The target is a DUF1456 family protein from Shewanellaceae.

Target sequence: MTNNDILRRLRFALNIHDSKMIRMFARVHREMEPELLLALMKKEDEEDYRPCDNRTLCQFLDALIIEKRGMKPGAGVPQPTNELNNNIILKKIRIALQYKEEDFIEMLALANFRLSKSELSALFRNPDQKNYRYCGDQVMRNFLKGLSIKLRGK

Starting nanobody, numbered sequentially along the chain: QVQLVESGGGLVQAGGSLRLSCAASGRTSSINATAWFRQAPGKEREFVAAVGWDGGTYYADSVKGRFTISRDNAKNTVFLQMNSLKPEDTAVYYCAAGSFLGLSRDSDNYTYWGQGTQVTVSS

Structure prediction before any mutation:
């Protein structure tokens, strides 16, 4: 599962049009060219496909947090990181949507995927903690599918 | 890698019972989810039951109350106890395993598959 897949699925679930995408990137000091945005939405086998790097996906997720939660006075725009995995992506989505554990379990269940509260908690732990578990692509894919079903019916 | 071998299939009368086994070998410590799927001729493969490393279970509605999935971690073996068998339970039963957390009804989520074992329920 690529960062492009995550970006496409997430914007679809949240029904974010191209003009709003560009405005969101501008809020995190990223001038997103329309041609680049279109290229990021391409599948790997399509002409003009451009891989979405971790920095770009991180900028989108931070922009989504600002869009949904607003900016703290005096906080400034977060610096994007090059260290991005499914656990970090889920944490940023959790912050943006203000989801509780029950919401994540509901989204997964809509995709015919069962995750216990203890398993979900393990995905949100710090990597240094004993019961930390890596979030696999199956969990991410099914969460985004469930989110799409919930928010768009499909 | 992980290898899965099913056993315990066969011919049984309606109302009878069978116990399927799925033995795992290889890098079995990477397995978190184990599931049974079945496929009747001319039909799509369908989910039967799954068990997680933590003992959590997930059942298809059509088998709930009749089938029980269980795990023996010491033997790296998962069992499907099938009671009150009906002719519509006739299928090839496949064991599948994945390294992901959670339990999925979608066969595409499972990486490792066995060869299958035939279950035939006569009326």

All structures and binding outcomes here are computer predictions, not measurements.

What does N32Y/N109V do to the starting design, our first baseline? The binder's Asn32 is in CDR1 and Asn109 in CDR3, and neither has known partners because the model cannot place this nanobody reliably.

Prediction: Affinity falls, and the baseline stays. The placement is still uncertain, so contacts offer no explanation.

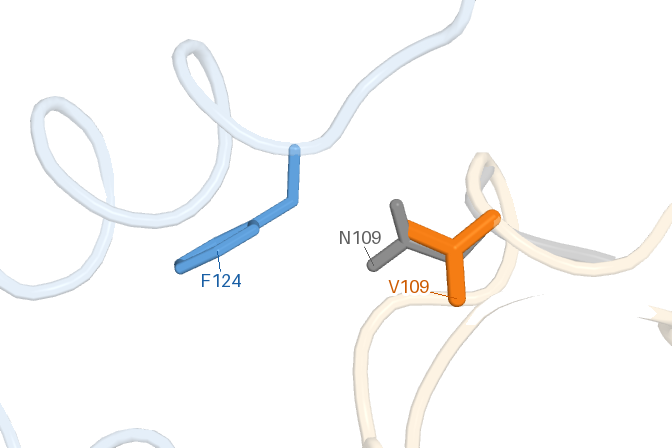
N109V near target Phe124, with the old binder laid onto the new pose; in close-ups the old side chain is gray, the new one orange and target residues blue. The close-ups each come from a single predicted structure, whose polar contacts are dashed; a bond that most other predictions lack is treated as absent in the text.

How about Y58R? It trades the binder's aromatic Tyr58 in CDR2, also without reliable contacts, for a flexible positive side chain.

Prediction: The variant loses affinity and is dropped. No dependable pose emerges to say why.

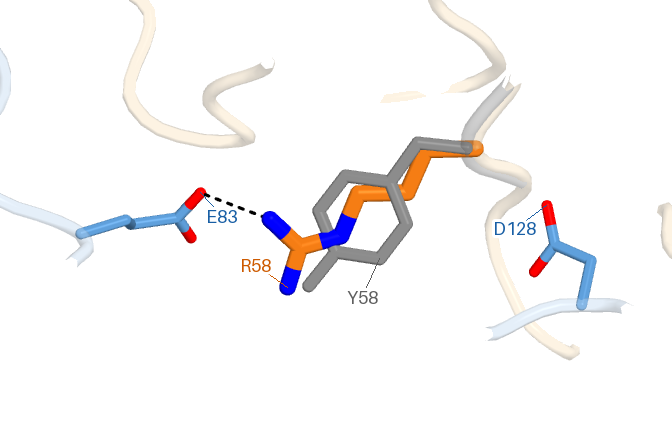
Y58R with target Glu83 and Asp128, the old binder laid onto the new pose.

What comes of L101E, which puts a negative charge in CDR3? The partners of the binder's Leu101 are likewise unknown.

Prediction: Affinity goes down, with the docking still unresolved. Leucine stays.

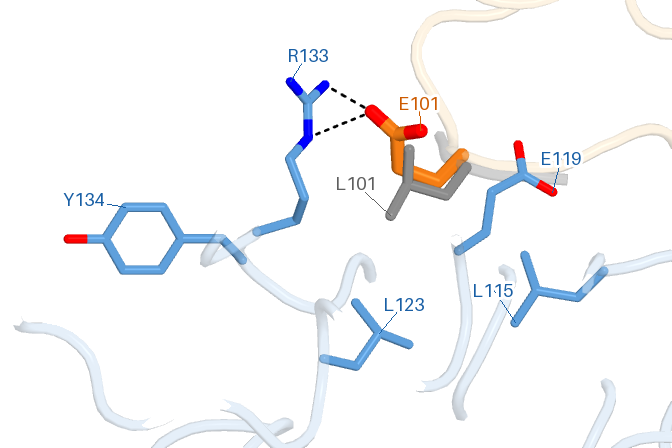
L101E with target Leu115, Glu119, Leu123, Arg133 and Tyr134.

And Y58W, which gives the binder's still unplaced Tyr58 a larger ring system?

Prediction: Affinity rises sharply, and this variant becomes the baseline. The nanobody now has a credible pose, with Trp58 lying against the target's loop residues Asn112, Phe113 and Arg114. The broad, flat indole probably covers this stretch better than tyrosine or arginine can.

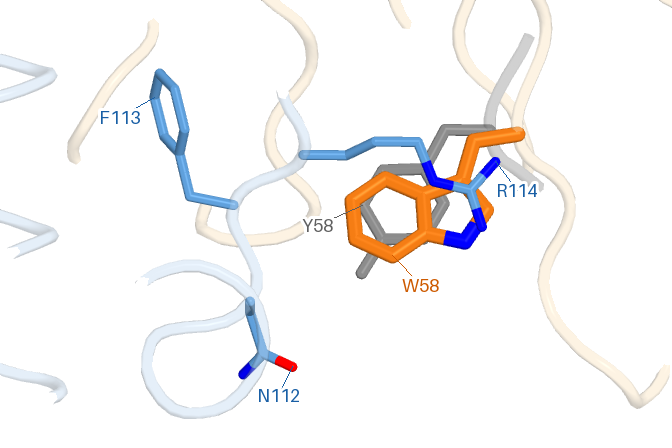
Y58W with target Asn112, Phe113 and Arg114.

What happens with G102L? The binder's Gly102, in CDR3, only grazes target Phe113, Arg114, Leu115 and Glu119.

Prediction: There is a steep fall in affinity, and the pose becomes unreliable, so glycine stays. What looks like a gap may have no room for a side chain.

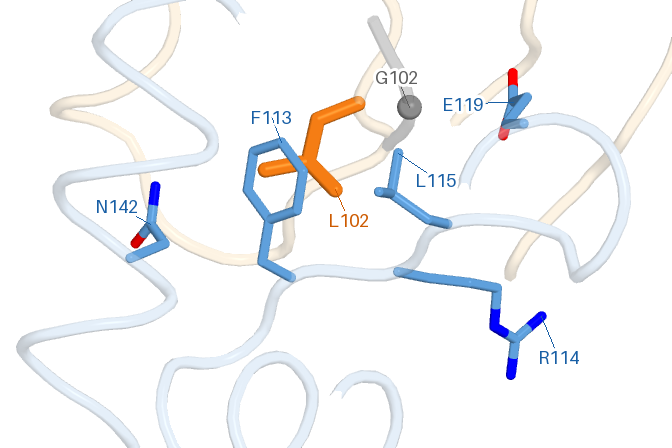
G102L laid onto the earlier pose, with target Phe113, Arg114, Leu115, Glu119 and Asn142.

How does L103I/N109D fare? In CDR3, the binder's Leu103 makes a backbone-to-backbone hydrogen bond with target Arg114, and Asn109 hydrogen-bonds to target Asn142.

Prediction: Affinity rises, and both mutations join the baseline. Ile103 keeps the backbone bond and also rests against Arg114. Asp109 keeps the bond to Asn142, forms a salt bridge with target Arg141, and meets target Gln138 through packing and a backbone hydrogen bond.

Elsewhere, binder Asp54 gains a hydrogen bond to target Ser116, and binder Gly102 a backbone bond to target Glu119. Binder Leu101 shifts from target Leu115 to Arg133, while binder Ser104 loses its bond to the backbone of target Asn112. The new charge pair is a plausible source of the gain, but this variant cannot separate the two mutations.

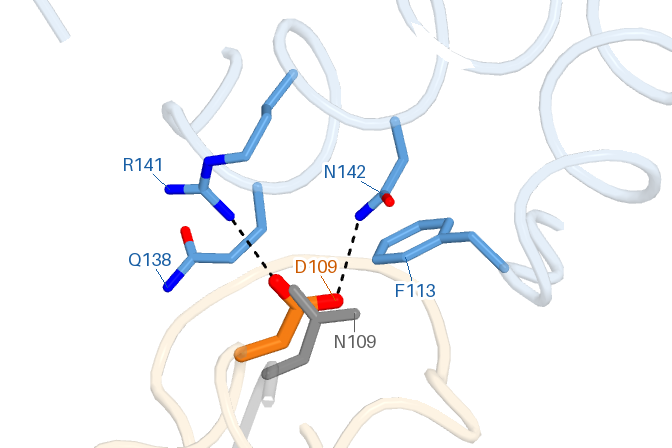
N109D with target Phe113, Gln138, Arg141 and Asn142.

What about G102I, now that the binder's Gly102 hydrogen-bonds to target Glu119 through its backbone?

Prediction: Affinity drops heavily and the model loses track of the pose, so the variant is discarded. Isoleucine branches right beside the backbone and may crowd this close approach.

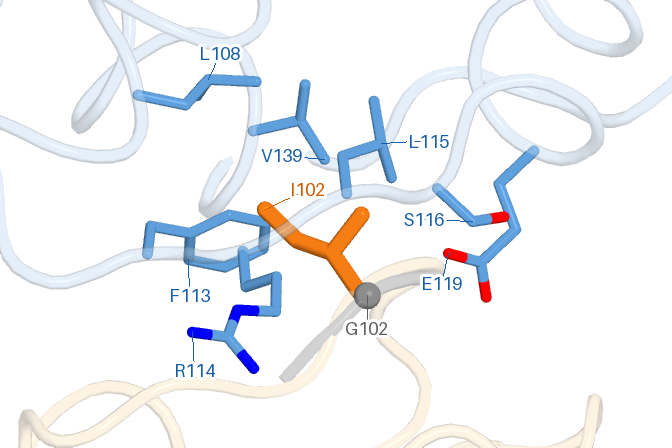
G102I laid onto the earlier pose, with target Leu108, Phe113, Arg114, Leu115, Ser116, Glu119 and Val139.

What is the effect of F100S/R105H in CDR3? The binder's Phe100 leans on target Phe113 and Gln138, while Arg105 lies against target Asn112 and shares a backbone-to-backbone hydrogen bond with it.

Prediction: The pair lowers affinity and is not kept. His105 preserves the contacts with Asn112, but Ser100 reaches only Gln138, and the bond from binder Gly102 to target Glu119 disappears. Losing the aromatic contact with Phe113 is a likely cost, though the histidine may contribute.

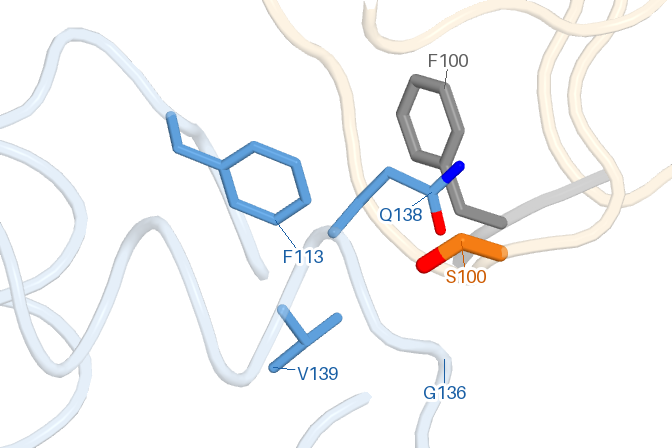
F100S with target Phe113, Gly136, Gln138 and Val139.

How does G102Y do? It puts an aromatic ring on the binder's Gly102, whose backbone bonds to target Glu119.

Prediction: Affinity falls a long way, leaving no trustworthy pose, and the baseline holds. A ring seems no easier to house than an aliphatic group.

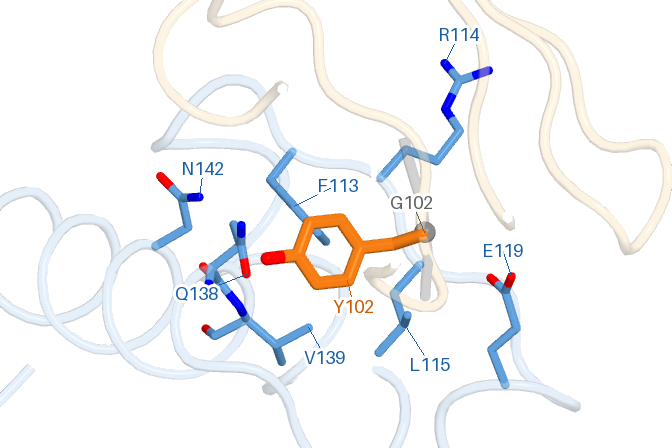
G102Y laid onto the earlier pose, with target Phe113, Arg114, Leu115, Glu119, Gln138, Val139 and Asn142.

What follows from G102K/R105Y? Lysine brings a positive charge to the binder position that bonds to target Glu119, and tyrosine replaces the arginine lying along target Asn112.

Prediction: A large fall in affinity rules the pair out, and the docking becomes uncertain. Losing Gly102 could be enough to explain it, so little can be said about Tyr105.

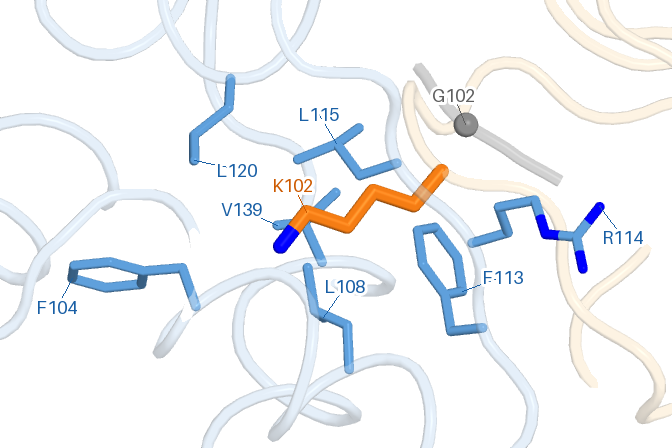
G102K laid onto the earlier pose, with target Phe104, Leu108, Phe113, Arg114, Leu115, Leu120 and Val139.

And G102D, a short acidic side chain where the binder's backbone meets target Glu119?

Prediction: Affinity plunges, the pose is no longer credible, and glycine remains. Repulsion from Glu119 could add to the damage, but neutral replacements suffer too, which points to shape more than charge.

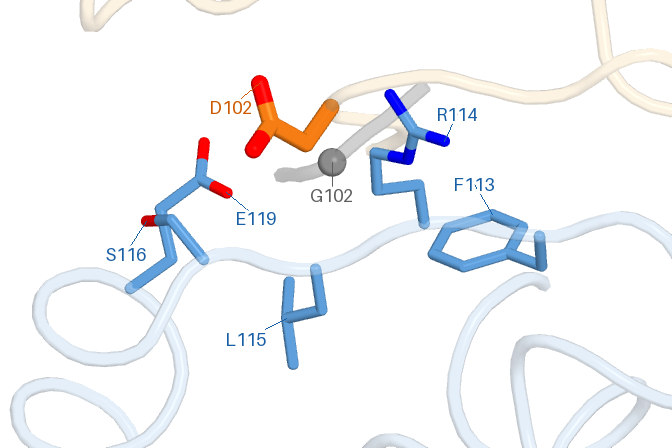
G102D laid onto the earlier pose, with target Phe113, Arg114, Leu115, Ser116 and Glu119.

What does S104L bring? The binder's small Ser104, in CDR3, sits against target Phe113, and leucine offers that ring more hydrophobic surface.

Prediction: Affinity is much lower, and the model cannot settle on a placement. Serine is kept, its spot perhaps too tight for leucine.

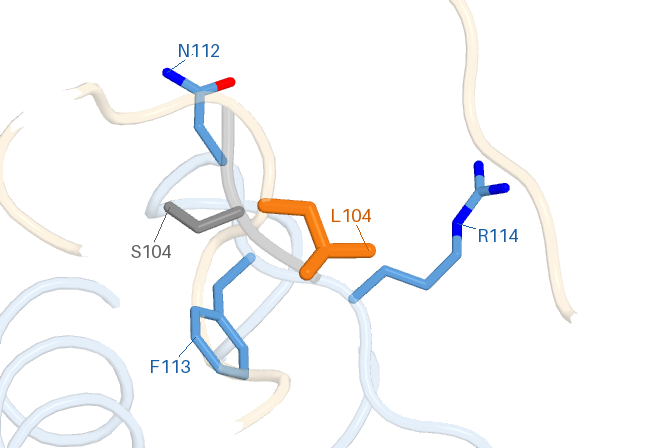
S104L laid onto the earlier pose, with target Asn112, Phe113 and Arg114.

How about D106N? The binder's Asp106, in CDR3, just brushes target Asn112, and asparagine is a neutral residue of nearly the same shape.

Prediction: Affinity climbs, making this the baseline. Asn106 hydrogen-bonds to the backbone of target Ala111 and to target Asn142, both in helices. An amide can donate hydrogen bonds as well as accept them, which probably suits the Ala111 carbonyl in a way that a carboxylate cannot.

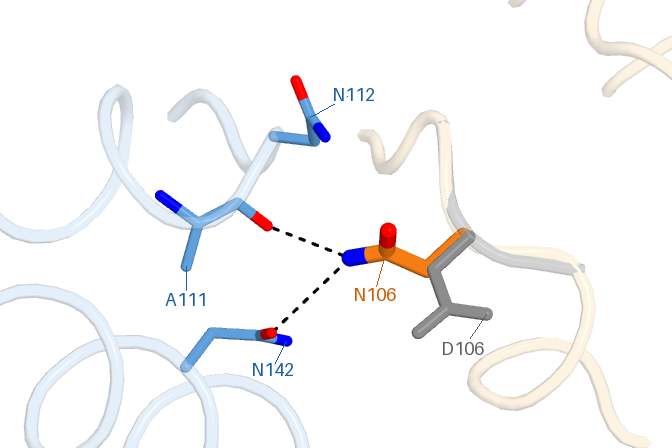
D106N with target Ala111, Asn112 and Asn142.

What happens with S104D, which adds a charge where the binder's serine touches target Phe113?

Prediction: The variant suffers a big drop in affinity, has no reliable pose, and is set aside. Aspartate is larger than serine and costly to strip of water, and either could matter beside the ring.

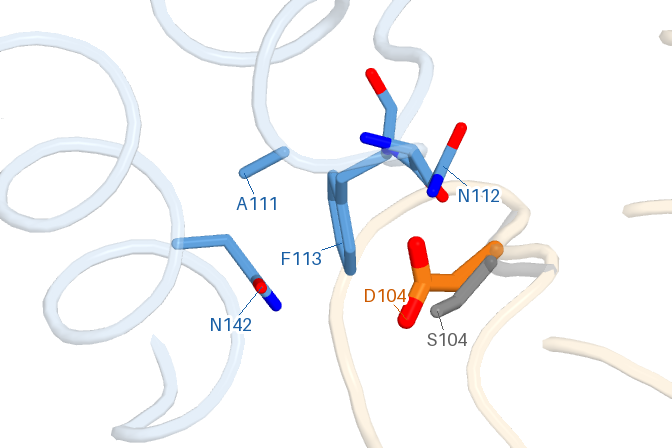
S104D laid onto the earlier pose, with target Ala111, Asn112, Phe113 and Asn142.

How does S104G/D109N turn out? It removes the binder side chain touching target Phe113 and neutralizes binder Asp109, which engages target Gln138, Arg141 and Asn142.

Prediction: Affinity falls steeply, and neither mutation is kept. Gly104 only skims target Asn112 and Phe113, and Asn109 retains just the backbone bond to Gln138. Binder Ile103 also loses its packing against target Arg114, and binder Asn106 its bond to Asn142. Either mutation could be behind this loosening.

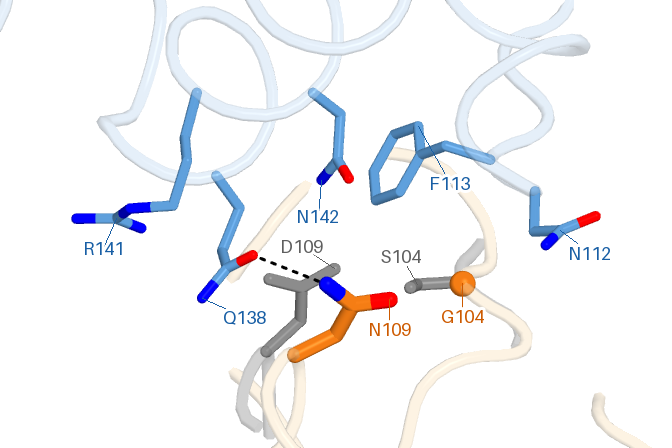
D109N and S104G with target Asn112, Phe113, Gln138, Arg141 and Asn142.

What of S104M, which sets a long, flexible side chain in place of the binder's serine beside target Phe113?

Prediction: Again affinity falls far, the placement turns doubtful, and serine stays. Leucine, aspartate and methionine differ in chemistry but are all bigger than serine, suggesting a size limit.

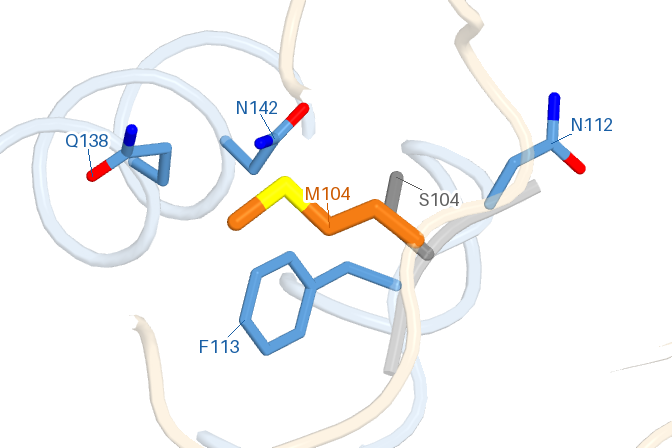
S104M with target Asn112, Phe113, Gln138 and Asn142.

What does G102S do? Serine is a small addition to the binder's Gly102, which bonds through its backbone to target Glu119.

Prediction: Even this cuts affinity drastically and unsettles the pose, so it is rejected. The position apparently has no spare room, or needs a backbone conformation that only glycine adopts easily.

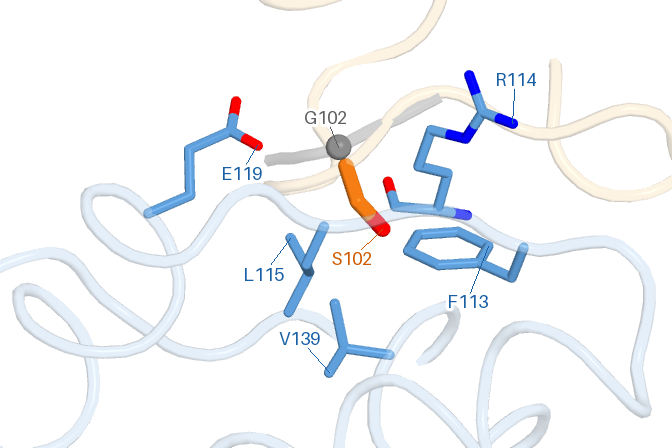
G102S laid onto the earlier pose, with target Phe113, Arg114, Leu115, Glu119 and Val139.

And D109N by itself? The binder's Asp109 has its salt bridge to target Arg141 and contacts with target Gln138 and Asn142.

Prediction: Affinity falls sharply, so aspartate stays. Asn109 holds only the hydrogen bond to Asn142. Binder Asn32, Gly102 and Asn106 lose their bonds to target Arg133, Glu119 and Ala111, respectively. New contacts, from binder Leu101 to target Leu115 and Glu119 and from binder Ser104 to the target's Asn112 backbone, do not compensate.

The charge therefore seems to help seat the whole loop. This supports a role for Asp109 in the gain from L103I/N109D, and means the fall with S104G/D109N cannot be pinned on glycine.

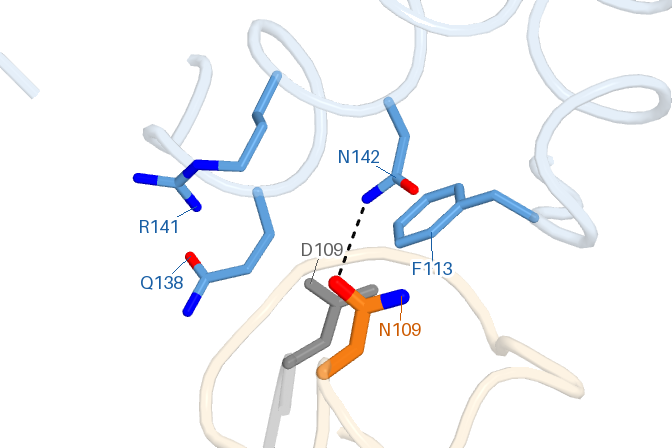
D109N with target Phe113, Gln138, Arg141 and Asn142.

The best design carries Y58W/L103I/D106N/N109D, with a confidently modelled interface and far higher predicted affinity than the start.

Final sequence: QVQLVESGGGLVQAGGSLRLSCAASGRTSSINATAWFRQAPGKEREFVAAVGWDGGTWYADSVKGRFTISRDNAKNTVFLQMNSLKPEDTAVYYCAAGSFLGISRNSDDYTYWGQGTQVTVSS

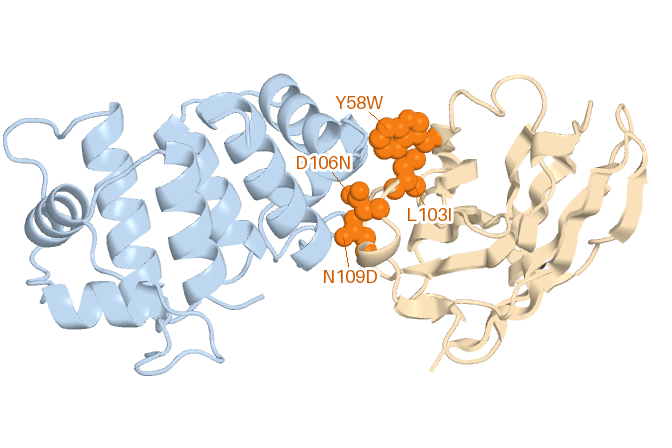
The final complex, with the target pale blue, the binder pale orange and side chains that differ from the start as orange spheres.

The predictions favor a binder that grips the target's Asn112–Arg114 loop with both side chains and backbone. On the binder, that means a broad aromatic, Trp58, across the loop, and probably Phe100 against target Phe113. The backbones of binder Thr57 and Ile103 bond to target Arg114, and that of binder Arg105 to target Asn112.

At the neighboring helices, the model prefers precise polar matches: a negative binder Asp109 for target Arg141, and a neutral amide, binder Asn106, for target Ala111 and Asn142. Binder Asn32, Trp53 and Leu101 gather around target Arg133, and binder Asp54 bonds to target Ser116 despite lying near the like-charged Glu119, though these contacts are less well tested.

The changes that most reduce predicted affinity are adding a side chain at binder Gly102, enlarging binder Ser104 and neutralizing binder Asp109. Arginine at binder position 58 and glutamate at 101 are also disfavored, although both are tried only before a reliable pose appears.